Side-chain choices for a minibinder against DinB

The helical site on damage-inducible protein DinB, from Alphaproteobacteria, mixes nonpolar side chains with charged and polar ones. A binder has to fit this uneven surface while making up for the water that polar groups lose when they are covered.

Target sequence: MYELIQHLIAFKYACKINHWSTDEYSKHLLYDRLTADLDTWVDSIAETYFMAGDNKKVFKENILNPKFVNRDLIKACETIISHLEELQNDNETNEGLNSLLSGIEEGFLNKLALAKLV

Starting minibinder sequence: SREEAIRALQTILRILQAIAQTGDETWRRLKREGAPRRDQEDAVGIHIRAKKLAVIAFPMIRRLKQ

This is the structural model for those sequences.
């Protein structure tokens, strides 16, 4: 779950870098659109998983992981979708968390479609 | 029966995964060949819709096994 937050933050960062770096108007708008919902999802995971479970120590560290920043947004989406599927297959994942993860996966499938059509 | 429903959903999941893979491979070929935008959009659409249906099937299988 902590790595998922790191991936979401890194994905937003990669989108912003691409957003600032492109000269193409359509890509400029697309990269900004790709950041949608990421902050809401990070908040939902943090409040549901870490604040309730005595994992607050994790939030004392810098959670940006530069190794997870991947500006190839197709590959970044595919990695995050795969990670979401792995977490949902975990025996320790409860039904409420699985519902949240499934919603995030559907959102990333929308992002993957957009990234492939850039 | 429950077991029959689980087997049917597992079969559907395998078919959806094959469709999703074929859609992605088709899109990669069409993009490489410079095919019309509409054809590329349709291939991406096939890939993504198949994966979204798989997202539905996984929780159904999990609930039936409980």
């Amino acid at each position: 779950m902590y790595e998922l937050i790191q991936h979401l933050i890194a994905f937003k960062y990669a989108c912003k870098i691409n957003h600032w770096s492109t000269d193409e108007y359509s890509k400029h708008l697309l990269y900004d659109r790709l950041t949608a919902d990421l902050d809401t999802w990070v908040d939902s995971i943090a409040e549901t998983y870490f604040m309730a479970g005595d994992n607050k120590k994790v939030f004392k560290e810098n959670i940006l992981n530069p190794k997870f920043v991947n500006r190839d947004l197709i590959k970044a989406c595919e990695t995050i979708i795969s990670h979401l599927e792995e977490l949902q297959n975990d025996n320790e994942t409860n039904e409420g968390l699985n519902s949240l993860l499934s919603g995030i996966e559907e959102g990333f499938l929308n992002k993957l479609a957009l990234a492939k059509l850039v | 029966s429950r077991e029959e429903a689980i087997r049917a959903l597992q079969t559907i999941l395998r078919i959806l995964q094959a469709i999703a893979q074929t859609g992605d491979e088709t899109w990669r070929r069409l993009k490489r060949e410079g095919a019309p935008r509409r054809d590329q959009e349709d291939a991406v659409g096939i890939h993504i819709r198949a994966k979204k249906l798989a997202v539905i099937a996984f929780p159904m299988i999990r609930r039936l096994k409980q």

All structures and binding effects described here come from a computational model, not from measurement. Each round makes one mutation in the incumbent, the best design so far. The binder has 66 residues, and every residue numbered higher belongs to the target.

Round 1. What happens on changing phenylalanine 58 to arginine in the binder's second helix?

Result: The mutation is predicted to be beneficial and is carried forward. Phe58 has no consistent partner, whereas Arg58 forms a salt bridge with target Glu85. A long, positive side chain appears to suit this acidic spot, even though binder Trp27 loses contact with target Ile74.

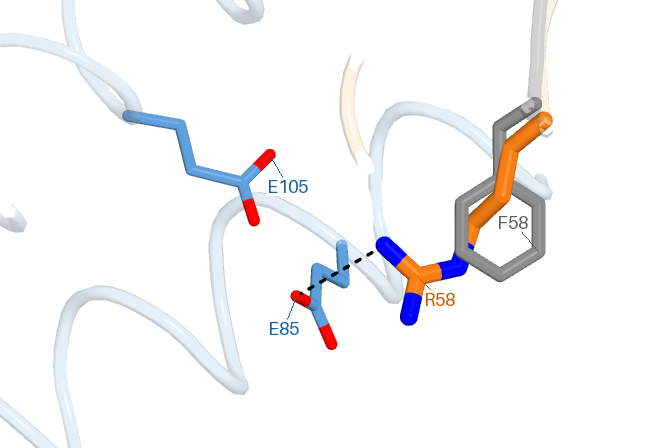
Phenylalanine 58 to arginine near target Glu85 and Glu105, with the old side chain in gray, the new one in orange and target residues in blue. Dashes in these pictures mark polar contacts in a single prediction; a bond that most other predictions lack is treated as absent in the text.

Round 2. How does histidine 47 to glutamate, also in the second helix, fare?

Result: By the model, this variant is more likely to bind, and it becomes the incumbent. His47 rests against target Lys116 and hydrogen-bonds to it, while Glu47 makes a salt bridge instead. A full negative charge probably complements the lysine better than a mostly neutral ring does.

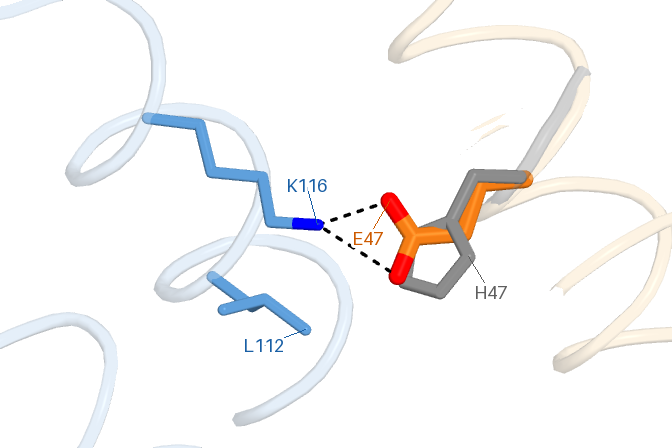
Histidine 47 to glutamate, with target Leu112 and Lys116.

Round 3. What is the effect of arginine 37 to glutamine, early in the second helix?

Result: The prediction is neutral, so the incumbent stays. Arg37 lies against target Leu117 and hydrogen-bonds to its backbone, while Gln37 only grazes it. Those contacts apparently contribute little.

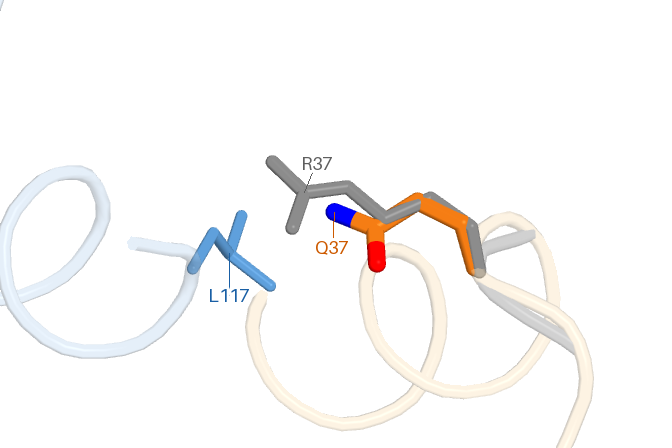
Arginine 37 to glutamine, beside target Leu117.

Round 4. What follows from isoleucine 48 to glutamate, midway along the second helix?

Result: This is predicted to be strongly deleterious. Ile48 sits on a nonpolar patch formed by target Leu109, Leu112 and Ala113. Glu48 finds no lasting contact, and the binder shifts on the target, probably because burying a carboxylate on that patch is too costly.

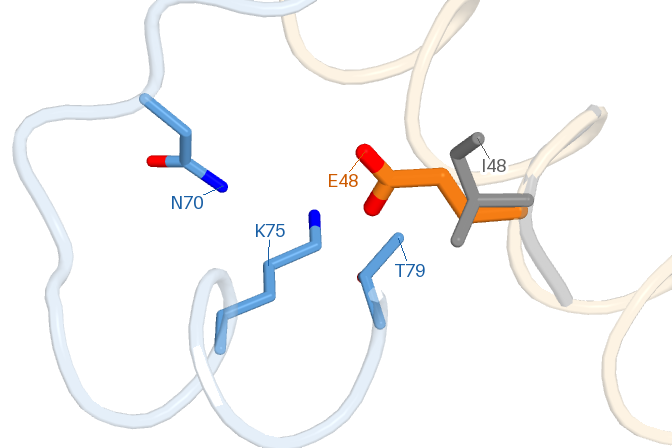
Isoleucine 48 to glutamate, with the old binder overlaid on the new pose and target Asn70, Lys75 and Thr79 drawn.

Round 5. Does glutamate 41 to isoleucine, in the second helix, alter the prediction?

Result: The variant is about as likely to bind, by the model, and is not kept. Both side chains lean on target Leu117, so extra hydrophobicity seems to offer no advantage here.

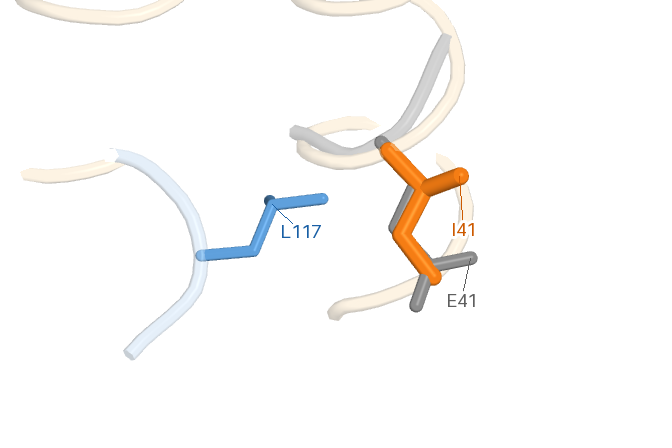
Glutamate 41 to isoleucine, next to target Leu117.

Round 6. How does the design respond to lysine 52 to alanine, in the second helix?

Result: The model makes it less likely to bind. Lys52 lies along target Glu106 and Leu109 and donates a hydrogen bond to Asn110. Alanine retains only a faint touch on Leu109, suggesting that lysine's reach, its amino group or both are useful.

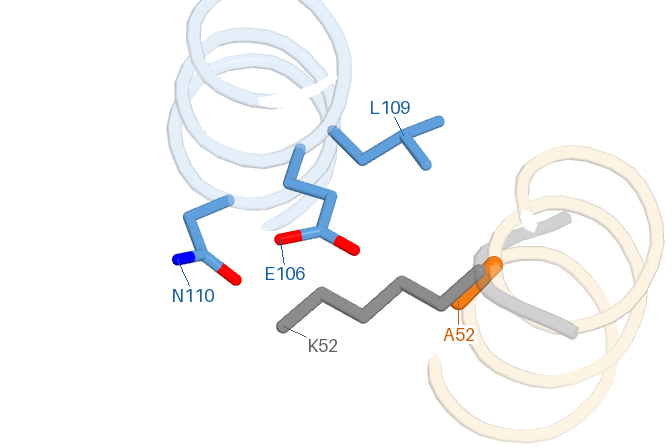
Lysine 52 to alanine, with target Glu106, Leu109 and Asn110.

Round 7. What does valine 44 to alanine do in the same helix?

Result: A deleterious effect is predicted. Val44 nestles among target Ala113, Lys116 and Leu117, but Ala44 merely brushes Lys116, probably leaving that space underfilled. Binder Arg37 also stops resting on Leu117, and binder Glu47 comes near the like charge of target Glu78.

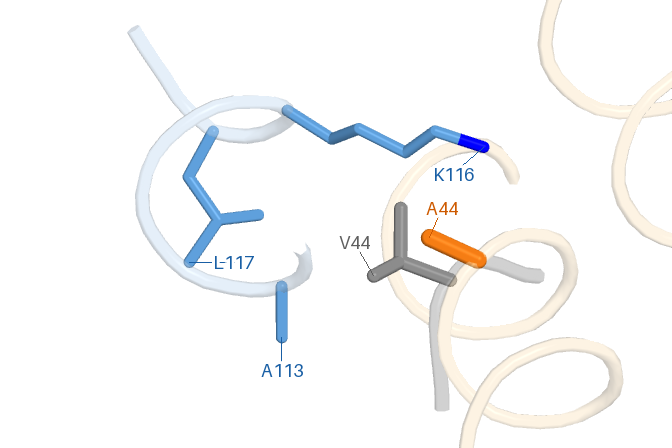
Valine 44 to alanine, with target Ala113, Lys116 and Leu117.

Round 8. In the binder's first helix, what comes of tryptophan 27 to glutamate?

Result: Binding is much less likely, by the model. Trp27 lies against target Lys116, which Glu27 hardly reaches. Although glutamate suits this lysine from position 47, here its charge appears to be no substitute for a broad aromatic surface.

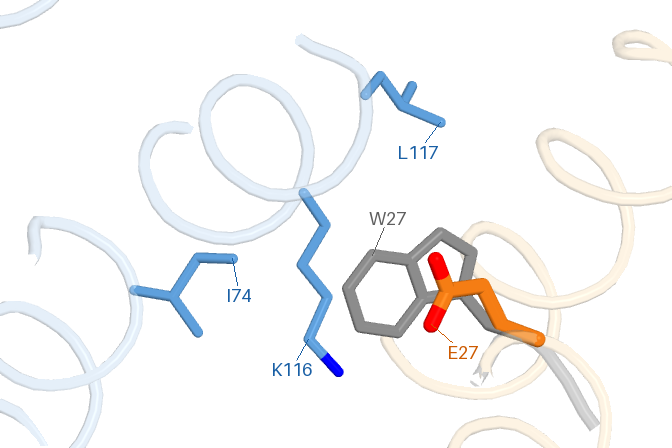
Tryptophan 27 to glutamate, with target Ile74, Lys116 and Leu117.

Round 9. How does glutamine 40 to isoleucine, in the second helix, compare with the incumbent?

Result: It is predicted to be neutral and is not adopted. Either residue only skims target Leu117, as expected at the edge of an interface. Binder Trp27 gains a hydrogen bond to the backbone of target Lys116, with no evident benefit.

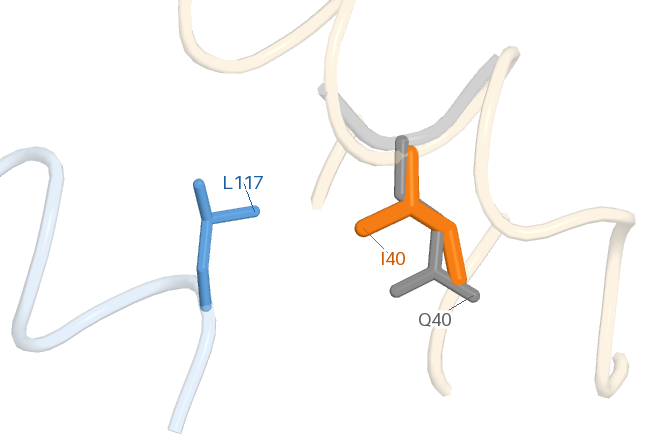
Glutamine 40 to isoleucine, near target Leu117.

Round 10. What is the outcome of lysine 52 to asparagine?

Result: The mutation is predicted to be deleterious. Asn52 makes only glancing contact with target Glu106 and Leu109 and lacks the hydrogen bond to Asn110, presumably because it is too short. Gains elsewhere do not compensate: binder Arg28 forms a salt bridge with target Glu78, and binder Val55 meets Glu106.

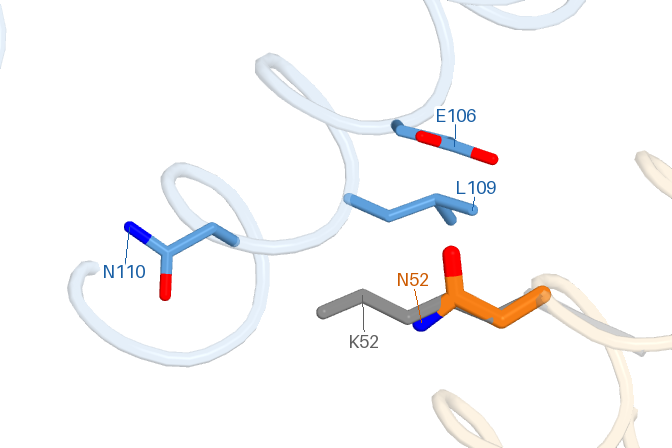
Lysine 52 to asparagine, with target Glu106, Leu109 and Asn110.

Round 11. And what of lysine 52 to tyrosine?

Result: This variant is less likely to bind, according to the model. Tyr52 keeps the packing against target Glu106 and Leu109, but hydrogen-bonds to the Glu106 backbone instead of Asn110. Packing alone therefore seems insufficient, which points to the positive charge or the Asn110 bond.

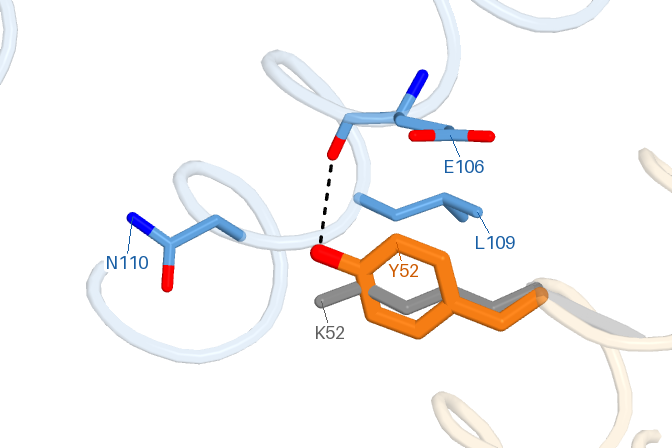
Lysine 52 to tyrosine, with target Glu106, Leu109 and Asn110.

Round 12. What happens with tryptophan 27 to arginine?

Result: The model predicts a deleterious change. Arg27 still lies against target Lys116 but brings a positive charge close to it, as binder Lys51 now does too. Binder Val44 loses contact with Lys116, Lys52 with Glu106, and Arg58 gives up a salt bridge to Glu105. Repulsion and these losses plausibly outweigh a new hydrogen bond from binder Arg62 to target Asn89.

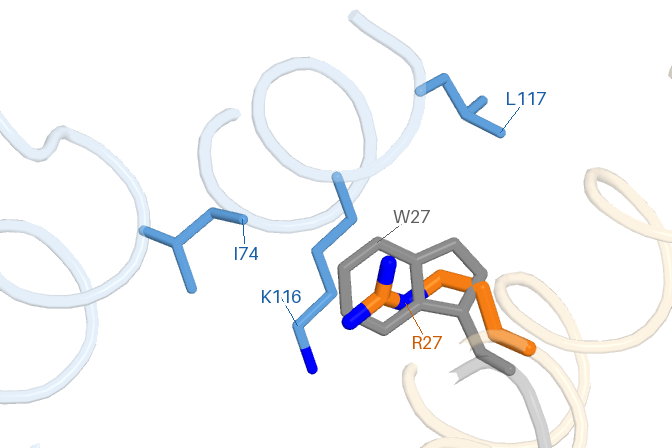
Tryptophan 27 to arginine, with target Ile74, Lys116 and Leu117.

Round 13. Where does arginine 37 to methionine leave the design?

Result: Predicted binding is essentially unchanged, and Arg37 stays. Met37 scarcely meets target Leu117 and makes no hydrogen bond to its backbone. Together with the glutamine variant, this suggests a tolerant position.

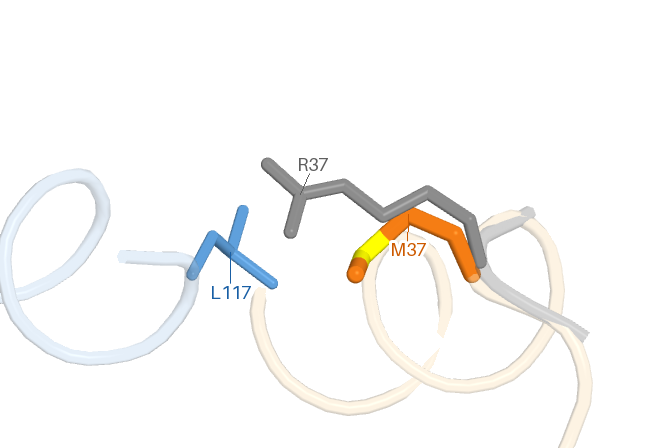
Arginine 37 to methionine, beside target Leu117.

Round 14. What does the charge reversal of lysine 52 to glutamate do?

Result: It is predicted to be deleterious. Glu52 has only marginal contact with target Leu109 and Asn110, although binder Val55 picks up Glu106. A carboxylate cannot donate lysine's hydrogen bond and is probably a poor neighbor for the acidic Glu106.

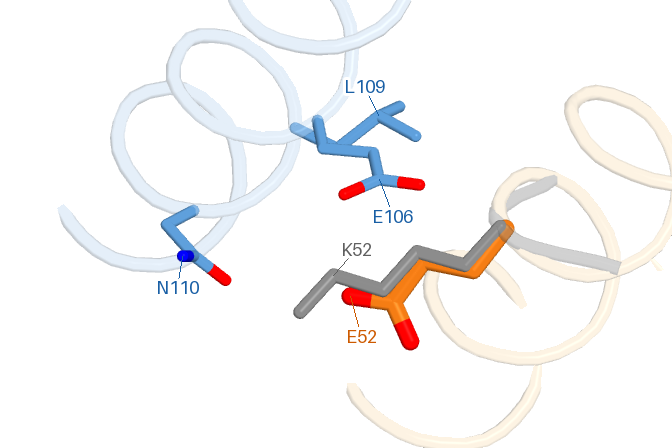
Lysine 52 to glutamate, with target Glu106, Leu109 and Asn110.

Round 15. How does valine 44 to glutamate turn out?

Result: By the model, the variant is far less likely to bind. Glu44 still meets target Ala113 and Lys116, but both it and binder Arg37 lose their packing with Leu117. Target Glu78 gains a salt bridge from binder Arg28 but also a like-charged neighbor in Glu47. The penalty exceeds alanine's, suggesting that a charge in this largely nonpolar niche costs more than a gap.

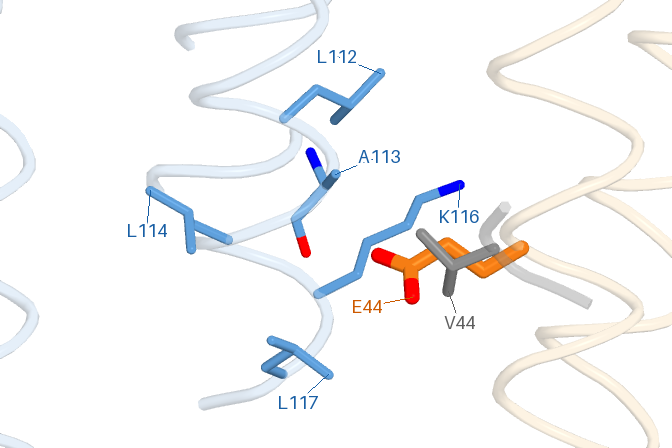
Valine 44 to glutamate, with target Leu112, Ala113, Leu114, Lys116 and Leu117.

Round 16. What is the effect of an aromatic exchange, tryptophan 27 to tyrosine?

Result: The exchange is predicted to be deleterious. Tyr27 stays against target Lys116 and even adds a hydrogen bond to its backbone, so the contacts do not explain the loss. Tryptophan's larger ring may cover the lysine better.

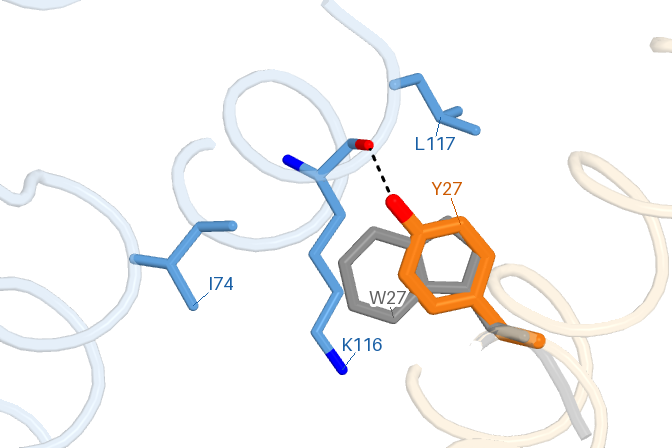
Tryptophan 27 to tyrosine, with target Ile74, Lys116 and Leu117.

Round 17. What follows from aspartate 24 to glutamine, in the first helix?

Result: Binding becomes less likely in the model. Asp24 forms a salt bridge with target Lys116, whereas Gln24 hydrogen-bonds to target Glu78. The charge pair appears to be worth more than its replacement.

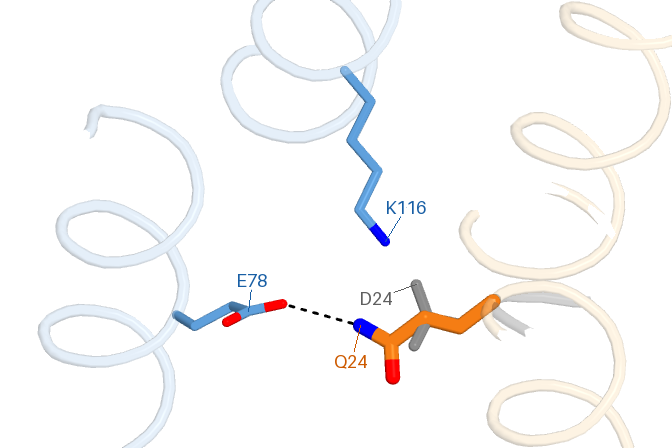
Aspartate 24 to glutamine, with target Glu78 and Lys116.

Round 18. How does lysine 52 to glutamine fare?

Result: The predicted effect is deleterious. Gln52 only brushes target Glu106, Leu109 and Asn110. Elsewhere, binder Val55 gains contact with Glu106, and binder Glu47 nears the like-charged Glu78. Even an amide longer than asparagine seems unable to stand in for lysine.

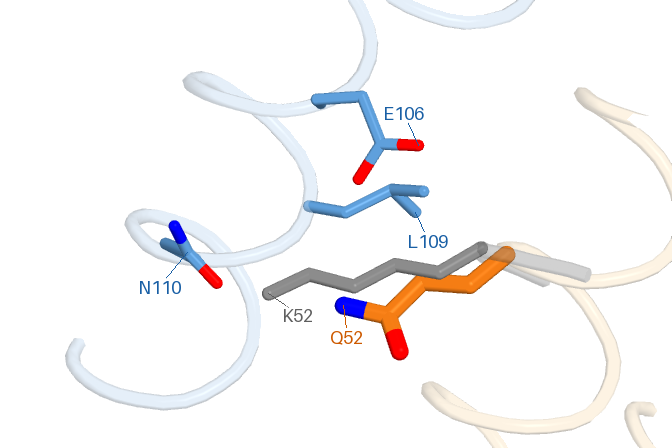
Lysine 52 to glutamine, with target Glu106, Leu109 and Asn110.

The best design of the series combines phenylalanine 58 to arginine with histidine 47 to glutamate. By the model, it is far more likely to bind than the start, and its interface is predicted with confidence.

Final sequence: SREEAIRALQTILRILQAIAQTGDETWRRLKREGAPRRDQEDAVGIEIRAKKLAVIARPMIRRLKQ

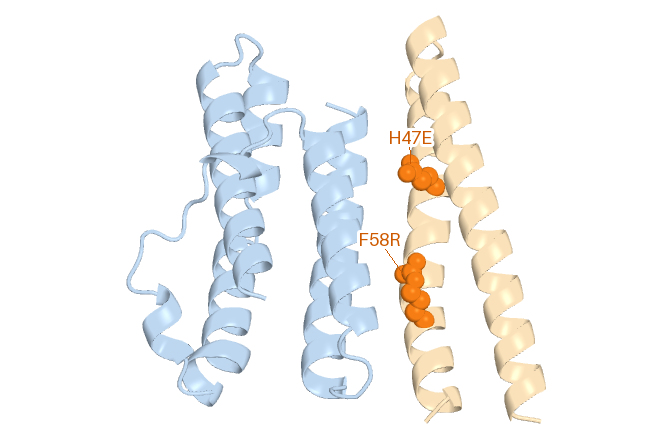
The whole final complex, with the target in pale blue, the binder in pale orange and the side chains that differ from the start as orange spheres.

Against this target, the predictions favor a nonpolar center flanked by matched charges. Binder Val44 and Ile48 supply branched hydrophobic side chains for the patch of target Leu109, Leu112, Ala113 and Leu117. Target Lys116 is best served by tryptophan at binder position 27 and acidic residues at 24 and 47. Farther along, long positive side chains are favored: Lys52 to span target Glu106, Leu109 and Asn110, and Arg58 to pair with target Glu85 and Glu105. Binder positions 37, 40 and 41 tolerate the replacements tried.

The predictions argue most strongly against glutamate at binder positions 27, 44 and 48. They also disfavor shrinking Val44, removing the charge of Asp24, and replacing Trp27 or Lys52, even with a residue that offers a new hydrogen bond.